The target is the flagellar basal body P-ring formation protein FlgA from Acetobacteraceae.

Target sequence: MIRRLFLAGAGLAGFAVAAAAQEAAGPSAPSTFIEVIPTEGRAPVELAAAQVVRVARVENYTVIDTTAWVQQRTIEPVDSVARRLITAGQRLVPLTDLSGARIYLAADRVVLVRDAQERYATGARTAIVMVGLRLTTDIAVRESVGEVMAALRRAGASNGG

Starting minibinder sequence: DKFLDRLLSSPRFLKLSEDKKEEVREAAQEYKDNIKLNAAGGASPRELREIRRQQQGMLRELVRNN

Computed backbone of the complex, before any changes:
Amino acid sequence: MIRRLFLAGAGLAGFAVAAAAQEAAGPSAPSTFIEVIPTEGRAPVELAAAQVVRVARVENYTVIDTTAWVQQRTIEPVDSVARRLITAGQRLVPLTDLSGARIYLAADRVVLVRDAQERYATGARTAIVMVGLRLTTDIAVRESVGEVMAALRRAGASNGG
Amino acid sequence: DKFLDRLLSSPRFLKLSEDKKEEVREAAQEYKDNIKLNAAGGASPRELREIRRQQQGMLRELVRNN
């Protein structure tokens, strides 16, 4: 049964978006899964590392955004989840959100890095456009454009061994 | 959140099966998380209001459509 709601006027093709994620995951390499411990005492789940878009803290837990527009909440700290994703082959860029918290973005899903002039008064220096986030594709961070680009290069080089 | 309090105590919600209630509770939690994530990512008050409006509409439809 289709669980997704159709938005007004948007003839939503939630299936089409999910199908696009499947198409993008072609047979270039088998997915590596990491185990995460959900909130509320739920049983551990397996998460495909390559499908992660963002790892961020919300209150006292971590929210993991995926290309399927599914969010996984976990009790595990943001940095611990990020380390396991990196060990599993994911390229993550560590940045600082506007609250000052550490956030990790999938380097391969970054589309555009630009000066955050409209958000300058809020401490934002760079806006990053991502693919794979449902509600917003534009994330402001405290790092400068140059710092973000250097972090992207480091994330790409770390797997080049 | 007064919207979520009203939605989750509404007669239409209370009539749902337990499986559907859990689906609605998960969507409600995602709604709260997404507001916080977008605020931390620099969304303006106007952008946050639009996200709230969009998400509340989706939650109403989820409850209405069983």
């Amino acid at each position: 049964m289709i669980r997704r709601l159709f938005l007004a006027g948007a003839g939503l093709a939630g299936f089409a978006v999910a199908a696009a994620a499947q198409e993008a995951a072609g047979p270039s390499a088998p997915s590596t899964f990491i185990e995460v411990i959900p909130t509320e005492g739920r049983a551990p789940v397996e998460l495909a590392a390559a499908q992660v878009v963002r790892v961020a803290r919300v209150e006292n837990y971590t929210v993991i955004d995926t290309t399927a527009w599914v969010q996984q909440r976990t009790i595990e700290p943001v940095d611990s989840v990020a380390r396991r994703l990196i060990t599993a082959g994911q390229r993550l860029v560590p940045l600082t959100d506007l609250s000052g918290a550490r956030i990790y973005l999938a380097a391969d899903r970054v589309v555009l890095v630009r000066d955050a002039q409209e958000r300058y008064a809020t401490g934002a220096r760079t806006a990053i456009v991502m693919v794979g986030l449902r509600l917003t594709t534009d994330i402001a961070v405290r790092e400068s454009v140059g710092e973000v680009m250097a972090a992207l290069r480091r994330a790409g080089a770390s797997n080049g061994g | 959140d007064k919207f979520l309090d009203r939605l989750l105590s509404s007669p239409r919600f209370l009539k749902l099966s337990e499986d559907k209630k859990e689906e609605v509770r998960e969507a409600a939690q995602e709604y709260k998380d997404n507001i916080k994530l977008n605020a931390a990512g620099g969304a303006s008050p106007r952008e946050l209001r639009e996200i709230r409006r969009q998400q509340q509409g989706m939650l109403r439809e989820l409850v209405r459509n069983n």

Every structure and every effect on binding described here comes from computation, not from experiment.

The first design changes G to S at position 41 of the binder and is expected to enhance affinity. Like glycine, serine forms a backbone hydrogen bond with target A140, but its small side chain also rests against target I139, which probably accounts for the gain. This design becomes the template, the best sequence so far, on which further edits are made.

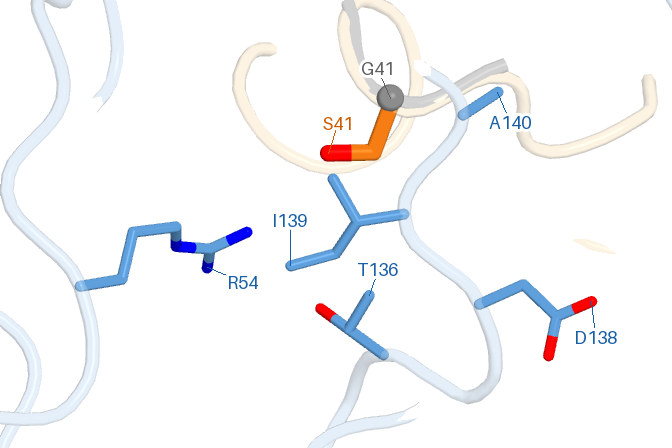
G to S at position 41, with the old residue in gray, the new one in orange, and target residues, including I139 and A140, in blue. Throughout, dashed lines are the polar contacts of just the one model drawn; a bond that most other predictions lack is treated as absent in the text.

Changing D to A at position 33 is predicted to destabilize the complex. From the binder's third helix, D33 forms a hydrogen bond with target Y61 and a salt bridge with target R73, while lying against Y61 and V63. Alanine only grazes this patch, and binder Q29 also loses its bond to Y61. A new hydrogen bond from binder S41 to target R54 apparently cannot compensate.

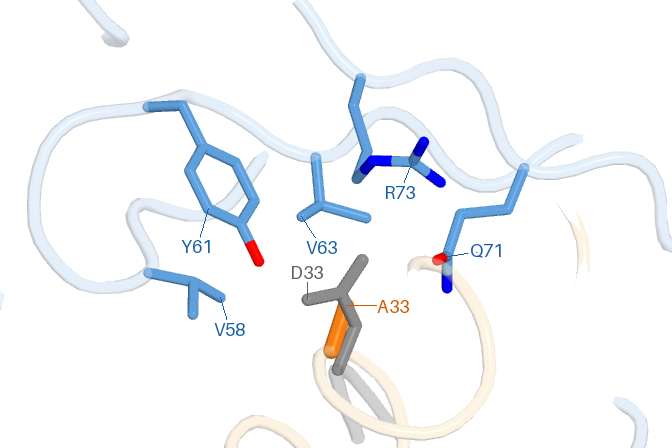
D to A at position 33, with target Y61, V63 and R73.

The next design combines K to S at position 20, E to D at position 30 and D to A at position 33, and is predicted to be strongly deleterious. Position 20 stays clear of the target, and binder D30 gains a salt bridge to target R73. The likelier source of harm is the loss of the D33 contacts, along with the hydrogen bonds from binder Q29 and N38 to target Y61 and T136, respectively.

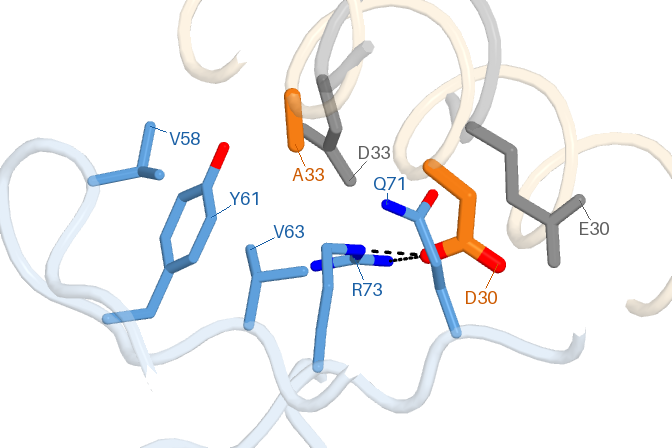
D to A at position 33 and E to D at position 30, with target Y61, Q71 and R73.

On its own, E to D at position 26 is predicted to be neutral. Glutamate pairs with target R42 and R73, whereas the shorter aspartate reaches only R42. The link from this position to R73 thus seems dispensable, and the template is unchanged.

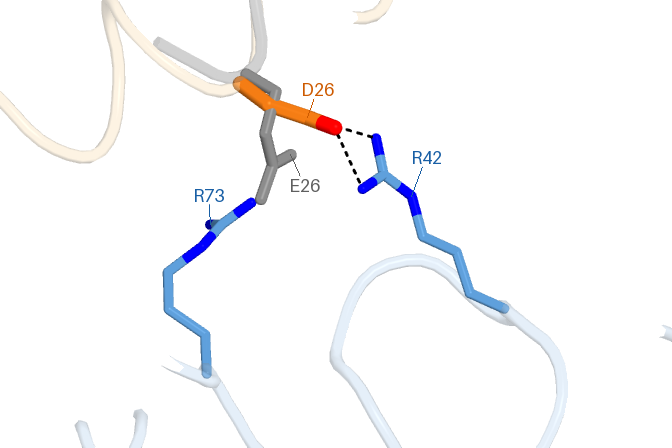
E to D at position 26, with target R42 and R73.

Together, S to L at position 44, E to I at position 47 and Q to F at position 54 are expected to reduce affinity sharply. Binder L44 skims target R119, and I47 makes no lasting contact. Binder F54 settles against target R134 and L135, where glutamine only brushed L135. These contacts do not explain the loss.

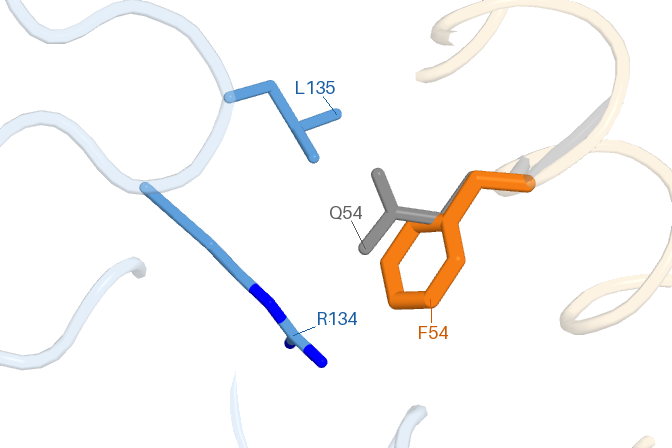
Q to F at position 54, with target R134 and L135 and the old binder superimposed on the new pose.

A design with Q to F at position 29 is predicted to be deleterious. Glutamine lies along target R73 and hydrogen-bonds to target Y61. The phenyl ring keeps the R73 contact and reaches target E40, but it cannot form that bond, suggesting that a polar group matters more here than added bulk.

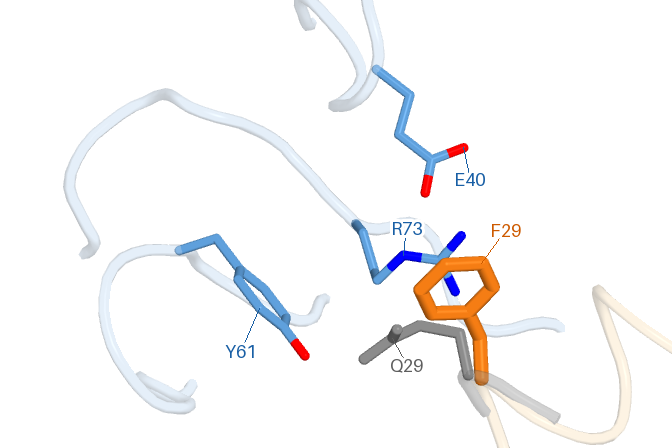
Q to F at position 29, with target E40, Y61 and R73.

Combining D to T at position 33, S to G at position 41 and Q to M at position 55 is predicted to destabilize the complex greatly. Threonine retains contact with target V63 but gives up Y61 and R73. Glycine forfeits target I139, and methionine scarcely reaches target L135, against which glutamine rested. Each edit thins the interface, so all may contribute.

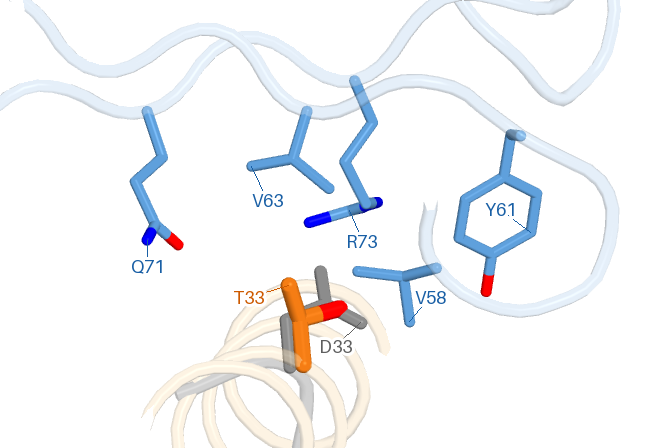
D to T at position 33, with target Y61, V63 and R73.

With D to P at position 33, K to F at position 36 and E to Q at position 47, the expected reduction in affinity is large. The binder cannot be placed reliably on the target, so its new contacts are unknown. Neither proline nor phenylalanine can keep the salt bridges from binder D33 to target R73 and from binder K36 to target E59, and proline may also distort the helix.

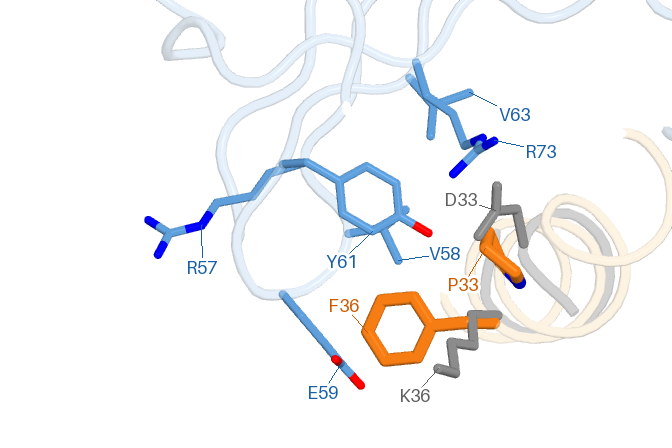
D to P at position 33 and K to F at position 36, with target V58, E59, Y61 and R73.

A design carrying E to D at position 26, E to D at position 30 and K to Y at position 36 is predicted to stabilize the complex. Binder D30 forms a salt bridge with target R73, which glutamate hardly engaged, and binder D26 here pairs with both target R42 and R73. Tyrosine keeps lysine's contact with target V58 but loses the salt bridge to E59. Better charge pairing around R73 is a plausible cause, although the contributions cannot be separated. All three edits enter the template.

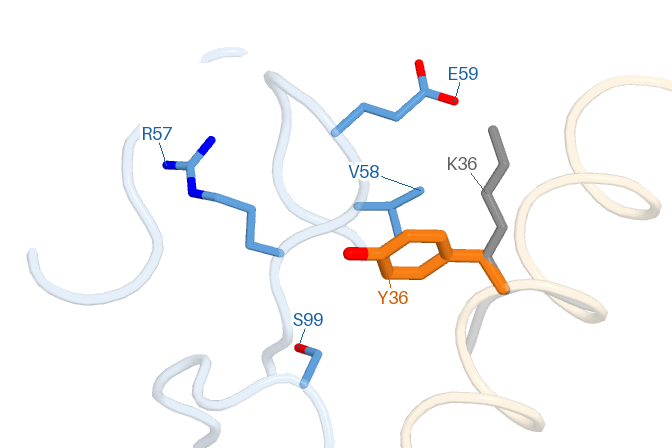
K to Y at position 36, with target V58 and E59.

Next, L to M at position 16, E to R at position 47 and M to E at position 58 are jointly predicted to be beneficial. Position 16 lies in a loop with no lasting target contact, while the other two, in the fourth helix, previously made only glancing contacts. Binder R47 now donates a hydrogen bond to the backbone of target L135, and binder E58 forms a salt bridge with target R134. These bonds probably secure the helix to this target loop, and the design becomes the template.

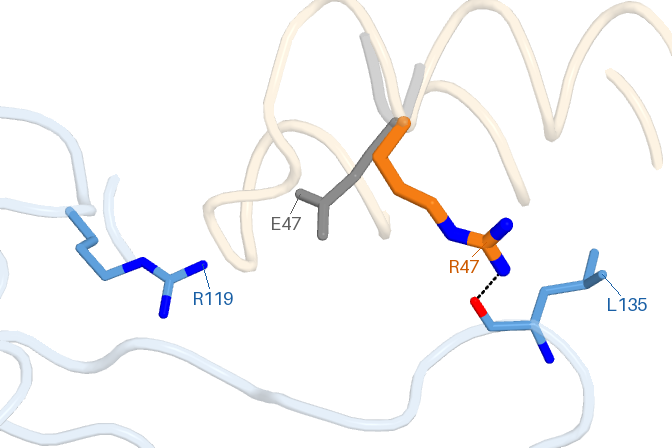
E to R at position 47, with target R119 and L135.

Introducing N to M at position 34, I to P at position 51 and E to R at position 58 is expected to reduce affinity severely. Methionine still meets target L135 but lacks asparagine's hydrogen bond to target Q71. Arginine puts a positive charge beside target R134, replacing attraction with likely repulsion. Proline contacts L135 yet may bend the fourth helix, consistent with binder R47 and Q55 both losing their hold on that residue.

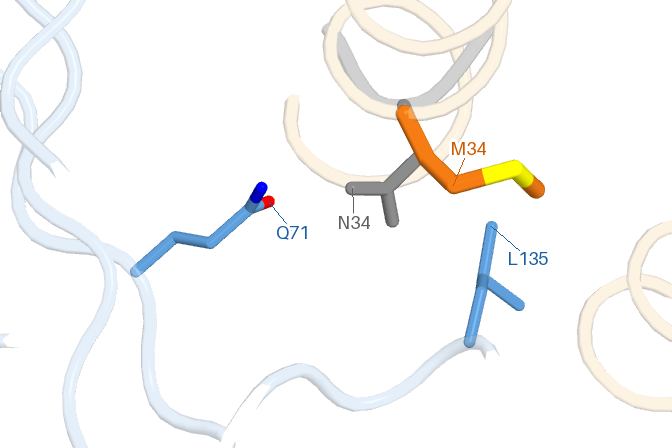
N to M at position 34, with target Q71 and L135.

The combination of D to N at position 33, A to K at position 40 and I to T at position 51 is predicted to be highly deleterious. Lysine adds a salt bridge to target D97 and a hydrogen bond to the backbone of target R57, and threonine moves against target L135. Asparagine keeps the bond to target Y61 but, being uncharged, loses the salt bridge to R73. That loss, with lost contacts from binder N34 and R47 to L135, may outweigh the gains.

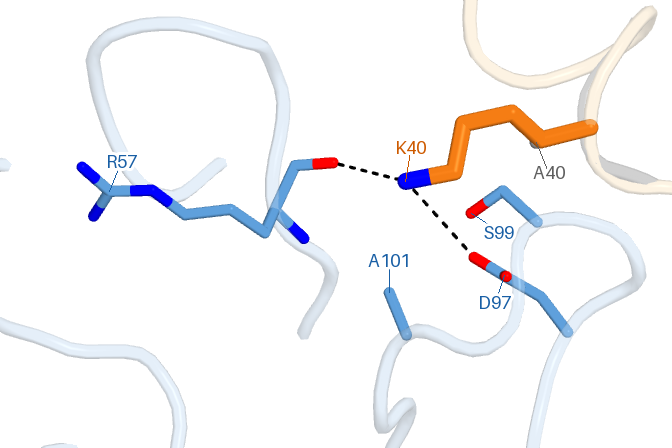
A to K at position 40, with target R57, D97 and S99.

For N to H at position 34, A to H at position 40 and G to W at position 42, the prediction is a greatly destabilized complex. Binder H34 bonds to the backbone of target R134 instead of to Q71. Binder H40 shifts from target D97 to S99 while keeping the backbone bond to L98. Tryptophan gains contact with target T136, but may strain a binder loop that suits glycine. No single edit can be blamed.

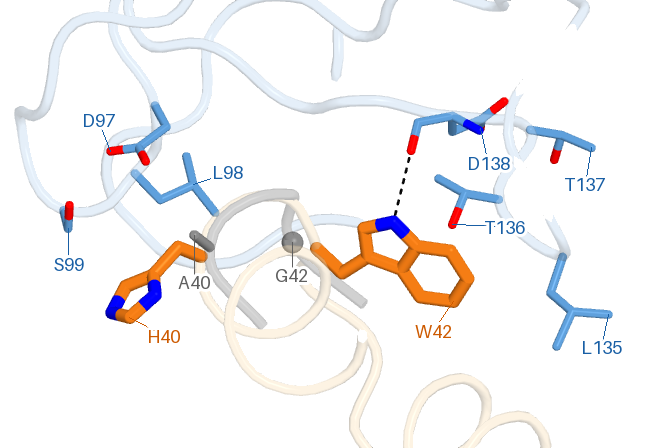
G to W at position 42 and A to H at position 40, with target D97, S99 and T136.

Another design brings together N to Q at position 34, N to E at position 38 and E to M at position 58, and is expected to reduce affinity. Binder Q34 and E38 preserve the hydrogen bonds to target Q71 and T136, respectively. The clearest loss is the salt bridge from position 58 to target R134, though the longer side chains at 34 and 38 may also carry a cost.

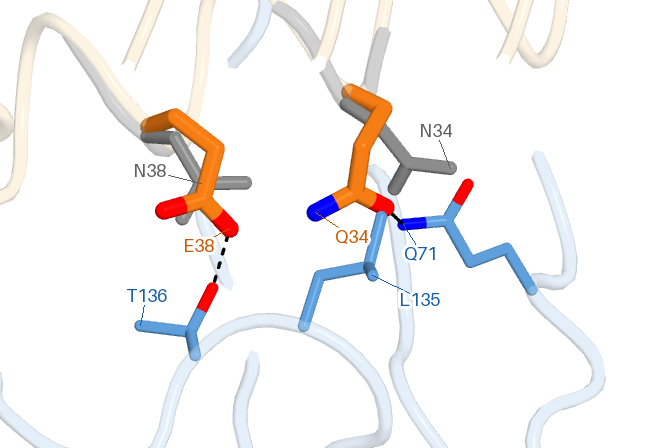
N to Q at position 34 and N to E at position 38, with target Q71, L135 and T136.

Predicted affinity is essentially unchanged by A to I at position 40. Both residues lie against target D97 and bond to target L98 through the backbone, so the larger side chain appears to add little. The template keeps alanine.

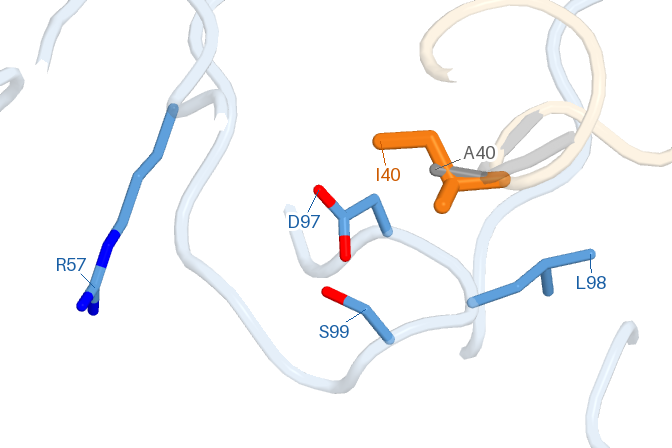
A to I at position 40, with target D97 and L98.

Changing D to E at position 26, D to N at position 30 and N to H at position 34 is predicted to destabilize the complex. Binder E26 pairs with target R73 but no longer with R42, and binder N30 offers R73 a hydrogen bond in place of a salt bridge. Histidine touches target Q71 and L135 without bonding to Q71. Any of these polar losses could contribute.

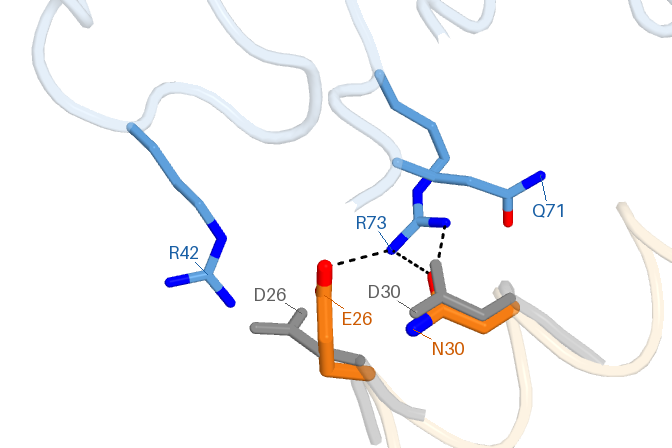
D to E at position 26 and D to N at position 30, with target R42, Q71 and R73.

A design with D to E at position 26, N to H at position 34 and Y to H at position 36 is predicted to be deleterious. Here binder E26 keeps the salt bridges to target R42 and R73, and binder H36 still rests on target V58. The missing hydrogen bond from position 34 to target Q71 is therefore the most evident explanation, although that edit is never tested alone.

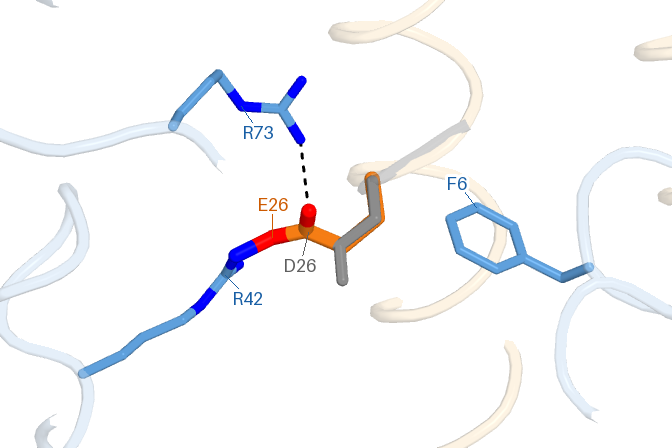
D to E at position 26, with target R42 and R73.

The best design overall is the remaining template, which is expected to have much higher affinity than the starting binder. It carries L to M at position 16, E to D at positions 26 and 30, K to Y at position 36, G to S at position 41, E to R at position 47 and M to E at position 58.

Final sequence: DKFLDRLLSSPRFLKMSEDKKEEVRDAAQDYKDNIYLNAASGASPRRLREIRRQQQGELRELVRNN

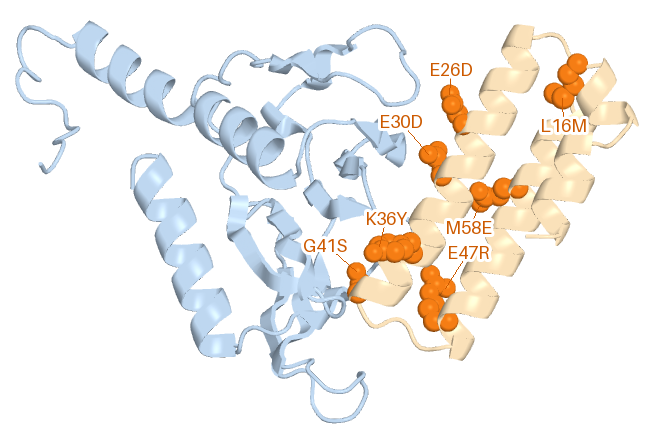
The final complex, with the target in pale blue, the binder in pale orange, and side chains that differ from the start as orange spheres.

Against FlgA, the predictions favor a binder whose third helix presents acidic side chains at positions 22, 26, 30 and 33 to target R42 and R73. Single edits support binder D33 and Q29, both of which hydrogen-bond to target Y61, and a small serine at position 41 against target I139. Between them, the favored design uses asparagines at 34 and 38 to bond to target Q71 and T136, and binder Y36 and L37 to cover the nonpolar patch around target V58. Position 40 bonds through its backbone and accepts alanine or isoleucine. On the fourth helix, the predictions favor binder R47, Q55 and E58 facing target R134 and L135, though this evidence comes from combined edits.

The predictions disfavor removing the charge at position 33 or replacing the amide at position 29 with a phenyl ring. Less directly, they argue against replacing binder N34, placing proline in either contacting helix, or setting a positive charge beside target R134. Larger side chains that add contacts elsewhere do not rescue the designs that lose these polar interactions.